Target, a Rid family detoxifying hydrolase from Staphylococcus aureus: HATVVNGMVYTSGQIPLNVDGHIVRAAALEQSSPVLDNLKVLLEDPGYALISVAIASIFIKDMNEFQKINEVYGLYFNDHKPARSCVEVARLPKDVTVEIELVSKIKEL

Starting minibinder: QVSLTVEAIEADGVRAVFDDDGAESEEEQQWILSEHRARFRARGYDAEFVRDDDGNARLARLRRQ

In silico complex, binder last:
């Protein structure tokens, strides 16, 4: 799920899975929150937080849905905005609409 | 407030957006670009970046491999 290298956390691509490991069967807007929630939990496990994220890589099925996905994304990255890319791809795992990867620095208090 | 004002680049039917509010240092910016380039490459694309007058990176080209 995540690898720590030289004080950086690299997450694997997260897709809209619920706590039972099942895909949230919904459209792009509804799939975005579970992805970001999964990423937040994944970072918190080694003591990180979204505020320490340096890079966000977003992969979407349909760029026409970008505005909807972006609205949800902005709820999580409202003050701190990592460098971000978003790429429209032909197919995502399990035919989901959105997949997100993050790279985070070690949080320093 | 993530904006859609950054225009997507389209090449070979692929659309992409890149946003960067600036790195804290030139070294950090090069690392950020290197990481993004690697992630595009993993998805089958070669990405090229340029700097604007403020030193921010912009996605200049995207080519399918």
């Amino acid at each position: 799920h995540a690898t720590v290298v030289n004080g950086m956390v690299y997450t694997s691509g997260q897709i809209p899975l619920n706590v039972d490991g099942h895909i949230v069967r919904a459209a792009a807007l509804e799939q975005s929150s579970p992805v970001l929630d999964n990423l937040k939990v994944l970072l918190e496990d080694p003591g990180y937080a979204l505020i320490s994220v340096a890079i966000a890589s977003i992969f979407i099925k349909d760029m026409n849905e970008f505005q909807k996905i972006n609205e949800v994304y902005g709820l999580y990255f409202n003050d701190h905005k990592p460098a971000r890319s978003c790429v429209e791809v032909a197919r995502l795992p399990k035919d989901v609409t959105v997949e997100i990867e993050l790279v985070s620095k070690i949080k320093e208090l | 407030q993530v904006s859609l004002t950054v225009e997507a680049i389209e090449a070979d039917g692929v659309r992409a957006v890149f946003d960067d509010d600036g790195a804290e240092s030139e070294e950090e910016q090069q690392w950020i670009l290197s990481e993004h380039r690697a992630r595009f490459r993993a998805r089958g694309y070669d990405a090229e970046f340029v700097r604007d007058d403020d030193g921010n990176a912009r996605l200049a080209r995207l080519r399918r491999q």

All structures and binding outcomes here come from computation, not measurement.

## Trial 1

The starting design is the first template, the running best against which mutations are judged. Binder Ser3, a loop residue grazing target Asn70, changes to Arg, and Phe40, which rests on target Ser85 and Val87 from the first helix, changes to Tyr. Predicted binding is reduced, and no reliable complex emerges. The added hydroxyl may sit poorly against nonpolar Val87, though the two mutations cannot be separated.

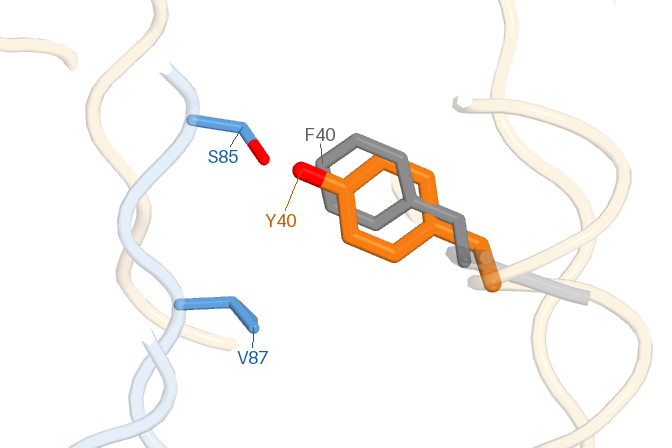
Phe40 to Tyr near target Ser85 and Val87, with the old side chain gray, the new one orange and target residues blue. The close-ups each come from a single predicted structure, whose polar contacts are dashed; the description keeps to bonds found in a majority of the models.

## Trial 2

The binder mutations are Val2 to Arg, in a loop lying against target Arg84, and Val14 to Ile, on the second strand just within reach of target Val87 and Glu88. Predicted binding is essentially unchanged, so the template stays. Arg2 finds no stable partner, while Ile14 leans on Glu88. The Val2 contact appears dispensable.

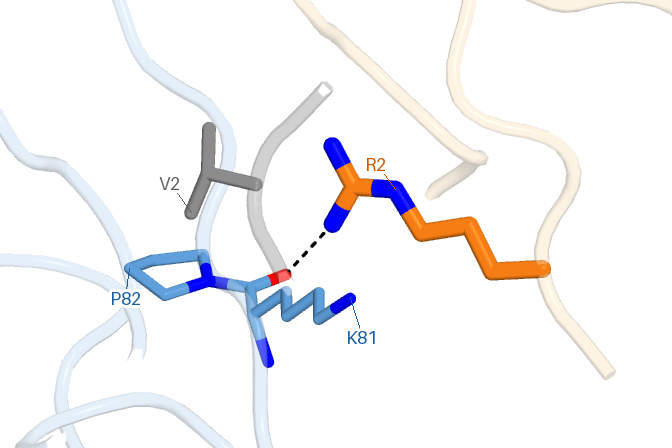
Val2 to Arg near target Lys81 and Pro82, with the old binder overlaid on the new pose.

## Trial 3

This trial combines binder Ala16 to Phe, Phe18 to Leu, Asp21 to Asn and Arg39 to Ile. Strand residues Ala16 and Phe18 touch target Val87 and Ser85 respectively, loop residue Asp21 brushes target Lys81, and helical Arg39 forms a salt bridge with target Glu101. The set reduces predicted binding and leaves the docking uncertain. Isoleucine cannot pair with a carboxylate, and Phe16 may crowd the strand, but neither explanation is tested alone.

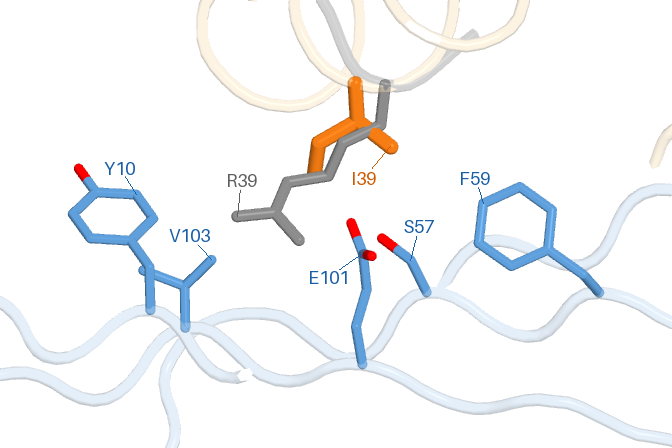
Arg39 to Ile, with target Tyr10, Ser57, Phe59, Glu101 and Val103.

## Trial 4

On the binder strand, Phe18 becomes Glu and Asp19 becomes Gln; they contact target Ser85 and Arg84, the latter through both backbone and a salt bridge. On the helix, Glu28, paired with target Lys105, becomes Gln, and Trp31, covering target Met8, Ala54, Ile55 and Val103, becomes Ile. Predicted binding is greatly reduced, with no dependable placement. One plausible cause among several is that isoleucine cannot cover the greasy patch spanned by the indole.

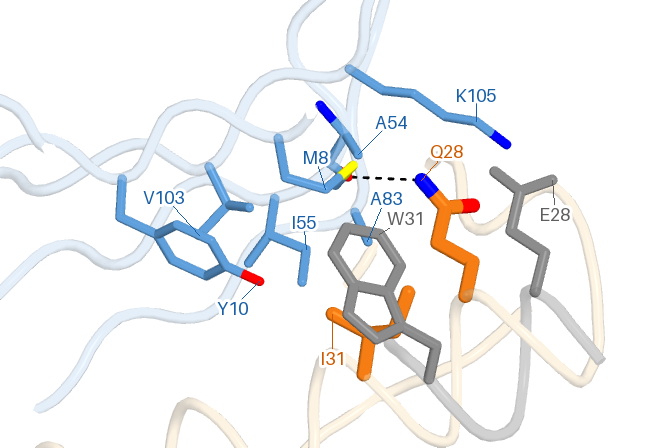
Trp31 to Ile and Glu28 to Gln, with target Met8, Ala54, Ile55, Val103 and Lys105.

## Trial 5

Binder Glu28, the partner of target Lys105, changes to Arg. Further along the helix, Glu35, which lies against target Tyr10 and Ile55 and hydrogen-bonds to the tyrosine, changes to Leu. The result is a large reduction in predicted binding and no trustworthy complex. Leucine cannot make that hydrogen bond, which may matter, but the share due to each mutation is unknown.

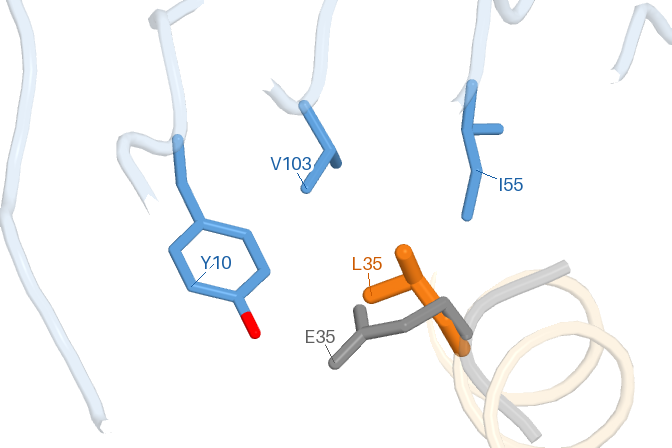
Glu35 to Leu, with target Tyr10, Ile55 and Val103.

## Trial 6

The binder takes Val2 to Glu, Arg15 to Phe, Ile32 to Glu and Phe40 to Asp. Val2 touches target Arg84. Strand residue Arg15 bridges to target Asp62 and Glu88, hydrogen-bonds to Asn64 and lies on Met63. Ile32 meets target Ile55 and Ala83, and Phe40 meets Ser85 and Val87. Again predicted binding is sharply reduced, and no convincing pose forms. Placing carboxylates against nonpolar surface while removing a cation from an acidic site probably compounds the damage.

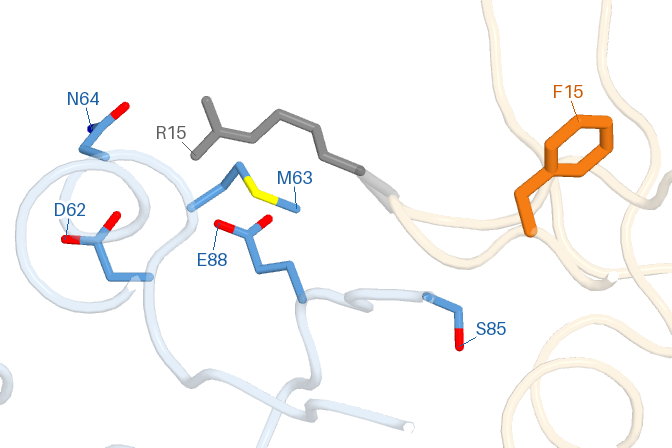
Arg15 to Phe, overlaid on the template's pose, with target Asp62, Met63, Asn64 and Glu88.

## Trial 7

Binder Ala11, on the first strand with no lasting target contact, becomes Val, and Phe40, over target Ser85 and Val87, becomes Leu. Predicted binding is improved, and both mutations enter the template.

Val11 stays clear of the target, and Leu40 only skims target Phe59 and Val87. Elsewhere, binder Ala8 gains target Met63, Tyr45 gains Val89 and Leu62 gains Val87, while binder Asp20 leaves Ala83. A smaller nonpolar residue at 40 may let the binder settle differently, although valine's preference for strands could also contribute.

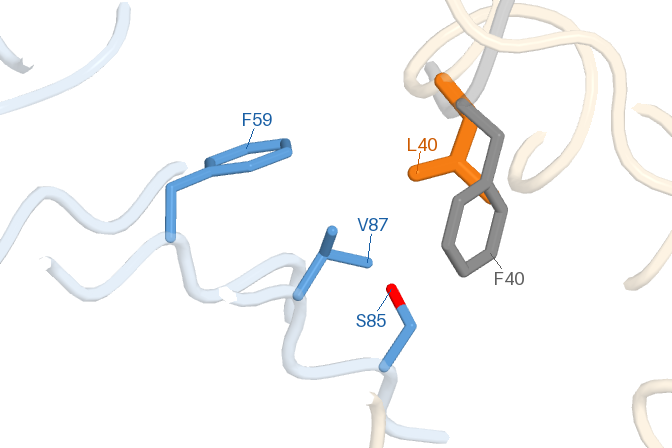
Phe40 to Leu, with target Phe59, Ser85 and Val87.

## Trial 8

Both mutations fall on the binder's second strand: Ala16 to Arg, beside target Val87, and Asp19 to Tyr, at the backbone pairing and salt bridge with target Arg84. They reduce predicted binding. Arg16 now contacts target Met63 and Asn64 and pairs with the Glu88 backbone, much as Arg15 does in the template. Binder Arg15 loses Asp62 and Met63, Ala8 also loses Met63, and Tyr19 merely rests on Arg84. This suggests the strand has slipped out of register.

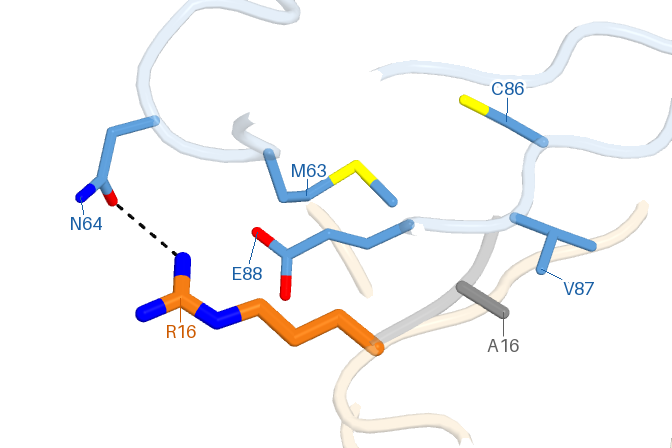
Ala16 to Arg, with target Met63, Asn64, Val87 and Glu88.

## Trial 9

Binder Val6, in a loop on target Phe66, changes to Met, and Phe18, on target Arg84 and Ser85, to Tyr. Glu28, bridged to target Lys105, changes to Leu, and third-strand Tyr45, on target Val87 and Val89, to Met. Predicted binding is about unchanged, and none is retained.

Met6 loses its contact, Tyr18 keeps both, Leu28 lies against Lys105, and Met45 holds only Val87. Binder Asp20 takes over target Ala83 from Ile32, and His36 gains a hydrogen bond to the target Ala56 backbone. The Lys105 salt bridge seems replaceable, unless these gains mask its loss.

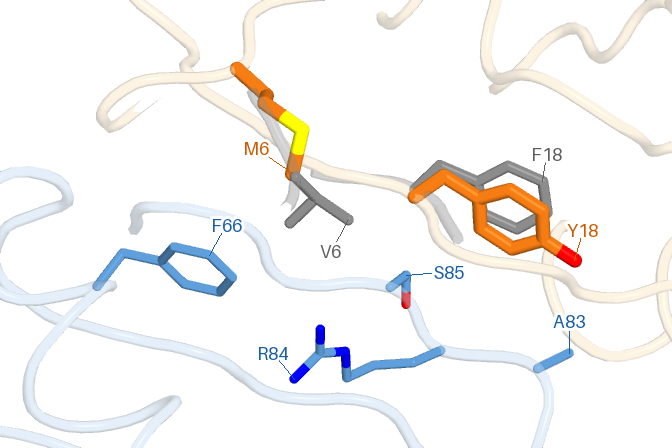
Phe18 to Tyr and Val6 to Met, with target Phe66, Arg84 and Ser85.

## Trial 10

Binder Leu4, a loop residue skimming target Asn70 and Arg84, becomes Glu. Arg15, with its polar links to target Asp62, Asn64 and Glu88, becomes Lys. This leaves predicted binding practically unchanged and the template as it is. Glu4 makes no persistent contact. Lys15 gives up the side-chain bonds but still lies on Met63 and Glu88 and keeps the backbone pairing, so a long cation may be enough here.

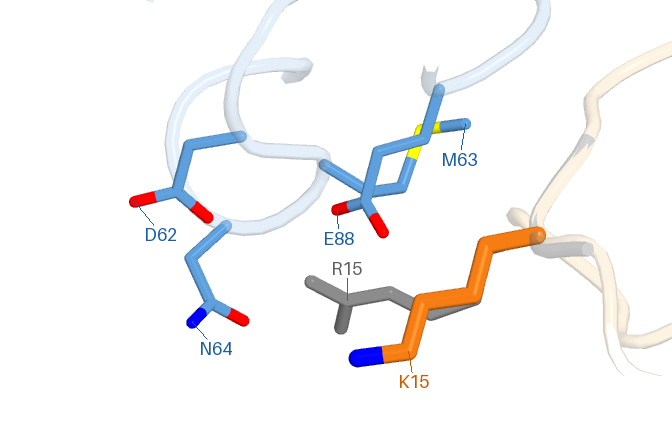
Arg15 to Lys, with target Asp62, Met63, Asn64 and Glu88.

## Trial 11

The mutations are Gly22 to Ala, in a binder loop without a stable target contact, and His36 to Phe, where the helix meets target Ile55, Arg84 and Ser85 and hydrogen-bonds to the serine. Together they improve predicted binding and are carried forward.

Ala22 settles on target Pro82 and Ala83. Phe36 drops the hydrogen bond but adds Ala83 to its contacts. Binder Phe18 loses its hold on target Arg84, and Asp19 its salt bridge. Fuller nonpolar coverage around Ala83 probably outweighs these losses.

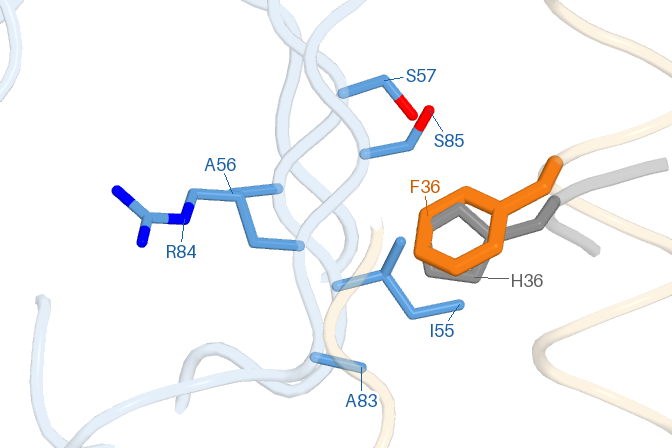
His36 to Phe, with target Ile55, Ala83, Arg84 and Ser85.

## Trial 12

Binder Ala22, on target Pro82 and Ala83, changes to Ser, and Glu28, paired with target Lys105, to Arg. Predicted binding stays roughly unchanged, so neither is adopted. Ser22 makes only glancing contacts, Arg28 sits near the like-charged Lys105, and binder Asp19 recovers its bridge to target Arg84. Tolerance of this charge reversal points toward Glu35 to Leu as the problem in trial 5, though the templates differ.

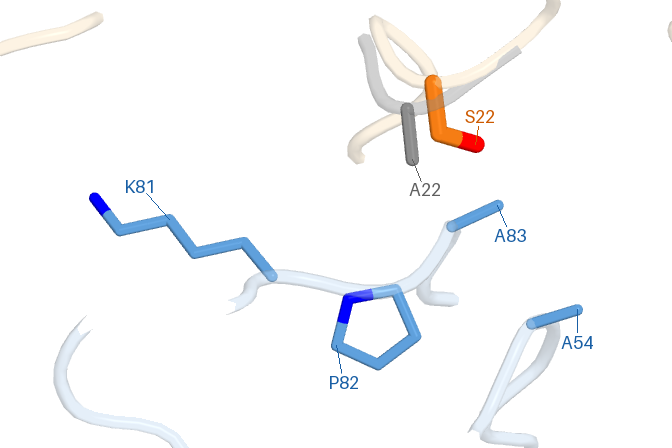
Ala22 to Ser, with target Ala54, Lys81, Pro82 and Ala83.

## Trial 13

Isoleucine replaces both binder Ala8, a loop residue on target Met63, and Val14, which brushes target Val87 and Glu88. Predicted binding is improved, making this the template. Ile8 spans target Met63 and Phe66, while Ile14 remains peripheral. Binder Trp31 adds target Lys105, and Leu62 loses Val87. Since Val14 to Ile brought no evident gain in trial 2, the larger hydrophobe at 8 is the likelier cause.

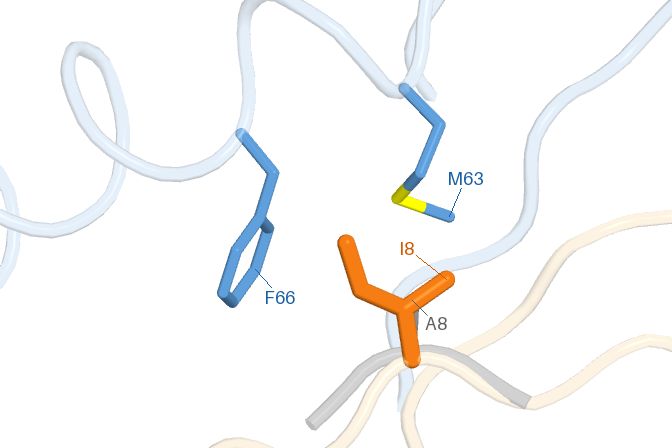
Ala8 to Ile, with target Met63 and Phe66.

## Trial 14

Binder Val6 becomes His and Val17 becomes Glu; both touch target Phe66, and Val17 also pairs with the Cys86 backbone. Phe36, over target Ile55 and Ala83 through Ser85, reverts to His. Arg43, lying on target Phe59 and bridging Glu99 and Glu101, also becomes His. The combination gives reduced predicted binding.

His6 hardly reaches Phe66, and His36 regains its Ser85 hydrogen bond but loses Ile55 and Ala83. His43 trades salt bridges for hydrogen bonds, and binder Arg39 packs less against Glu101. Glu17 gains a bridge to target Arg84, apparently too little to offset weaker packing and charge pairing.

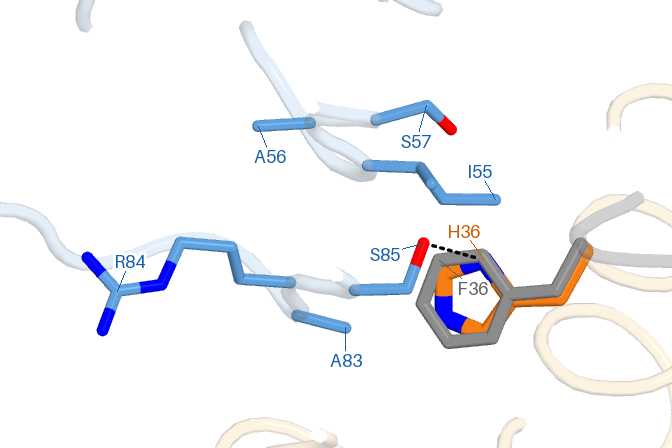
Phe36 to His, with target Ile55, Ala83, Arg84 and Ser85.

## Trial 15

Binder Val6, on target Phe66, changes to Phe. Tyr45, which touches target Val89 and hydrogen-bonds to the Ala90 backbone, changes to Met. Predicted binding is effectively unchanged, and the template stands. Phe6 extends to target Gln67 and Asn70, and binder Leu4 reaches Asn70, Tyr73 and Gly74. However, Met45 holds only Val87, binder Ile8 loses Phe66, and Leu40 loses Phe59. The gains and losses may cancel.

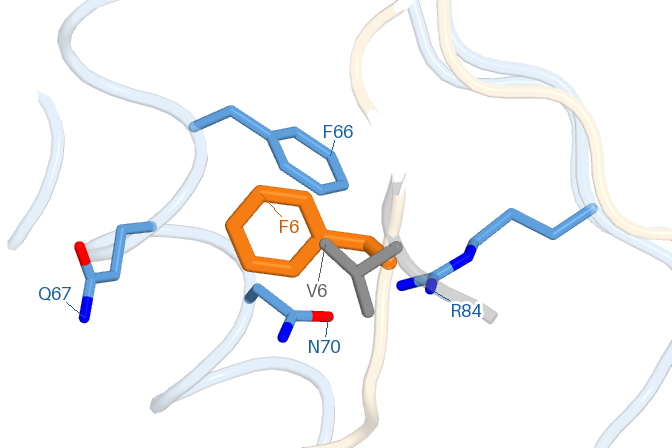
Val6 to Phe, with target Phe66, Gln67, Asn70 and Arg84.

## Trial 16

Binder Glu28, the helical partner of target Lys105, becomes Pro, and Arg64, on the last strand grazing target Ala90, becomes Asp. Here predicted binding is reduced. Neither new residue holds a contact, and binder Ala22 leaves target Pro82 and Ala83, although binder Glu26 and Asp19 pick up bridges to Lys105 and Arg84. Because Leu and Arg can be tolerated at 28, proline may be disturbing the helix and adjoining loop; Asp64 could also contribute.

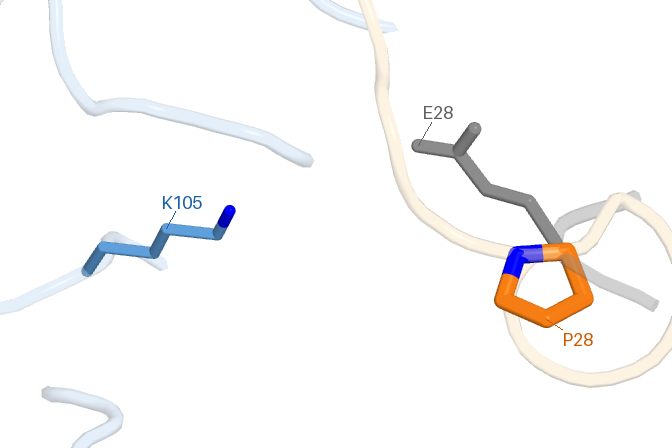
Glu28 to Pro, with target Lys105.

## Trial 17

The binder receives Val2 to Arg, Ser3 to Arg and Asp20 to Leu in its loops, and Arg51 to Val on its third strand. Only Asp20 touches the target in this template, lightly, at Ala83. Predicted binding is improved, and all four are kept. None of the new residues makes a lasting target contact, so the interface does not explain the gain. Changes in folding or overall charge are possibilities.

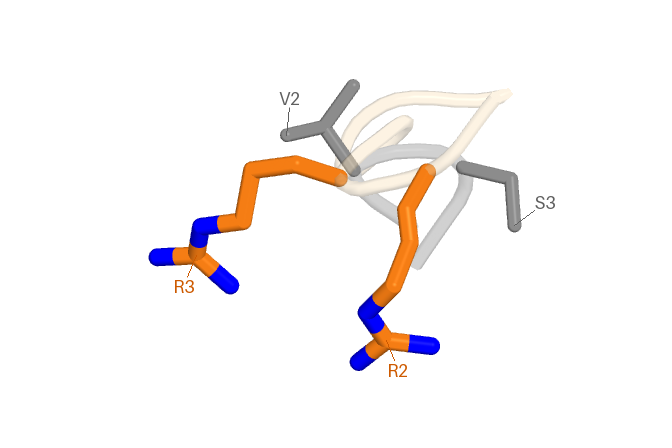
Ser3 to Arg and Val2 to Arg, with the old binder overlaid on the new pose and no target residue near enough to draw.

## Trial 18

Binder Arg15, linked to target Asp62, Asn64 and Glu88, changes to Ile, and Glu35, on target Ile55, to Lys. The pair reduces predicted binding and is dropped. Ile15 keeps its packing and backbone pairing but has no side-chain bonds, and Lys35 still touches Ile55. Binder Leu40 loses Val87 and Tyr45 its Ala90 hydrogen bond, while Asp19 and Leu62 regain contacts. Given the tolerance of Lys15, losing the positive charge there may matter, as may reversing the charge at 35.

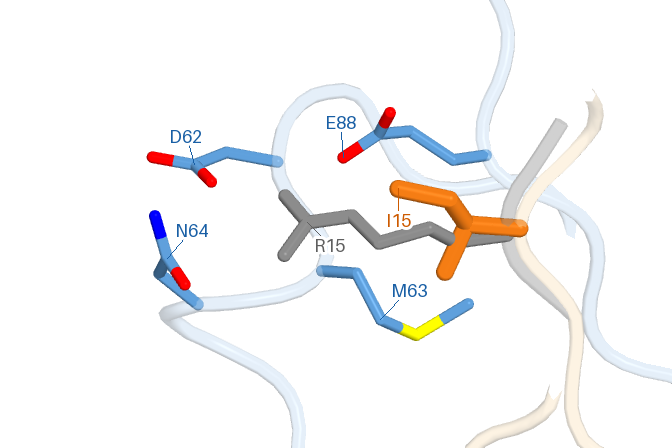
Arg15 to Ile, with target Asp62, Met63, Asn64 and Glu88.

## What the target wants

The best design is the template from trial 17, which also carries the mutations of trials 7, 11 and 13. Its predicted binding is greatly improved over the start, and its interface is modelled with confidence.

Final sequence: QRRLTVEIIEVDGIRAVFDLDAAESEEEQQWILSEFRARLRARGYDAEFVVDDDGNARLARLRRQ

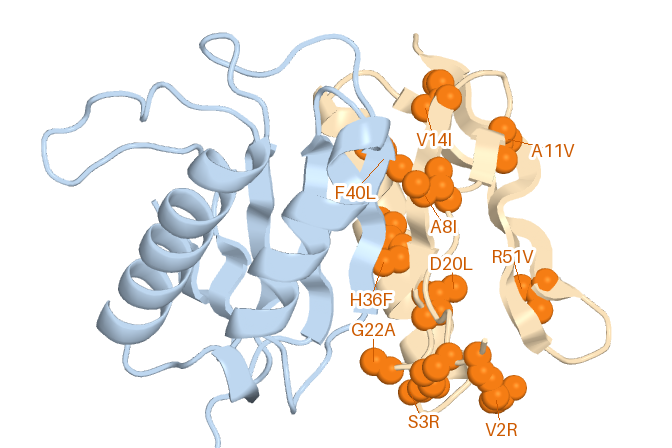
The final complex, with the target pale blue, the binder pale orange and side chains differing from the start as orange spheres.

The predictions favor a binder strand whose residues 15, 17 and 19 pair with the backbone of target Glu88, Cys86 and Arg84. They favor a long cation at 15, a small residue at 16 and an aromatic at 18.

Along the binder helix, they favor Trp31, Ile32 and Phe36 over the nonpolar surface around target Ile55 and Ala83, with Glu kept at 35. Leu40 suits target Phe59 and Val87, while Arg39 and Arg43 complement the acidic site at Glu99 and Glu101. At the edges, Ile8 suits target Met63 and Phe66, and Ala22 suits Pro82 and Ala83. Binder positions 6, 28 and 45 appear more permissive.

The predictions argue against bulk at 16, polar groups at 32 and 40, proline at 28, a smaller residue at 31, and loss of the cations at 15, 39 and 43. Every trial combines mutations, so these single-position preferences remain inferences.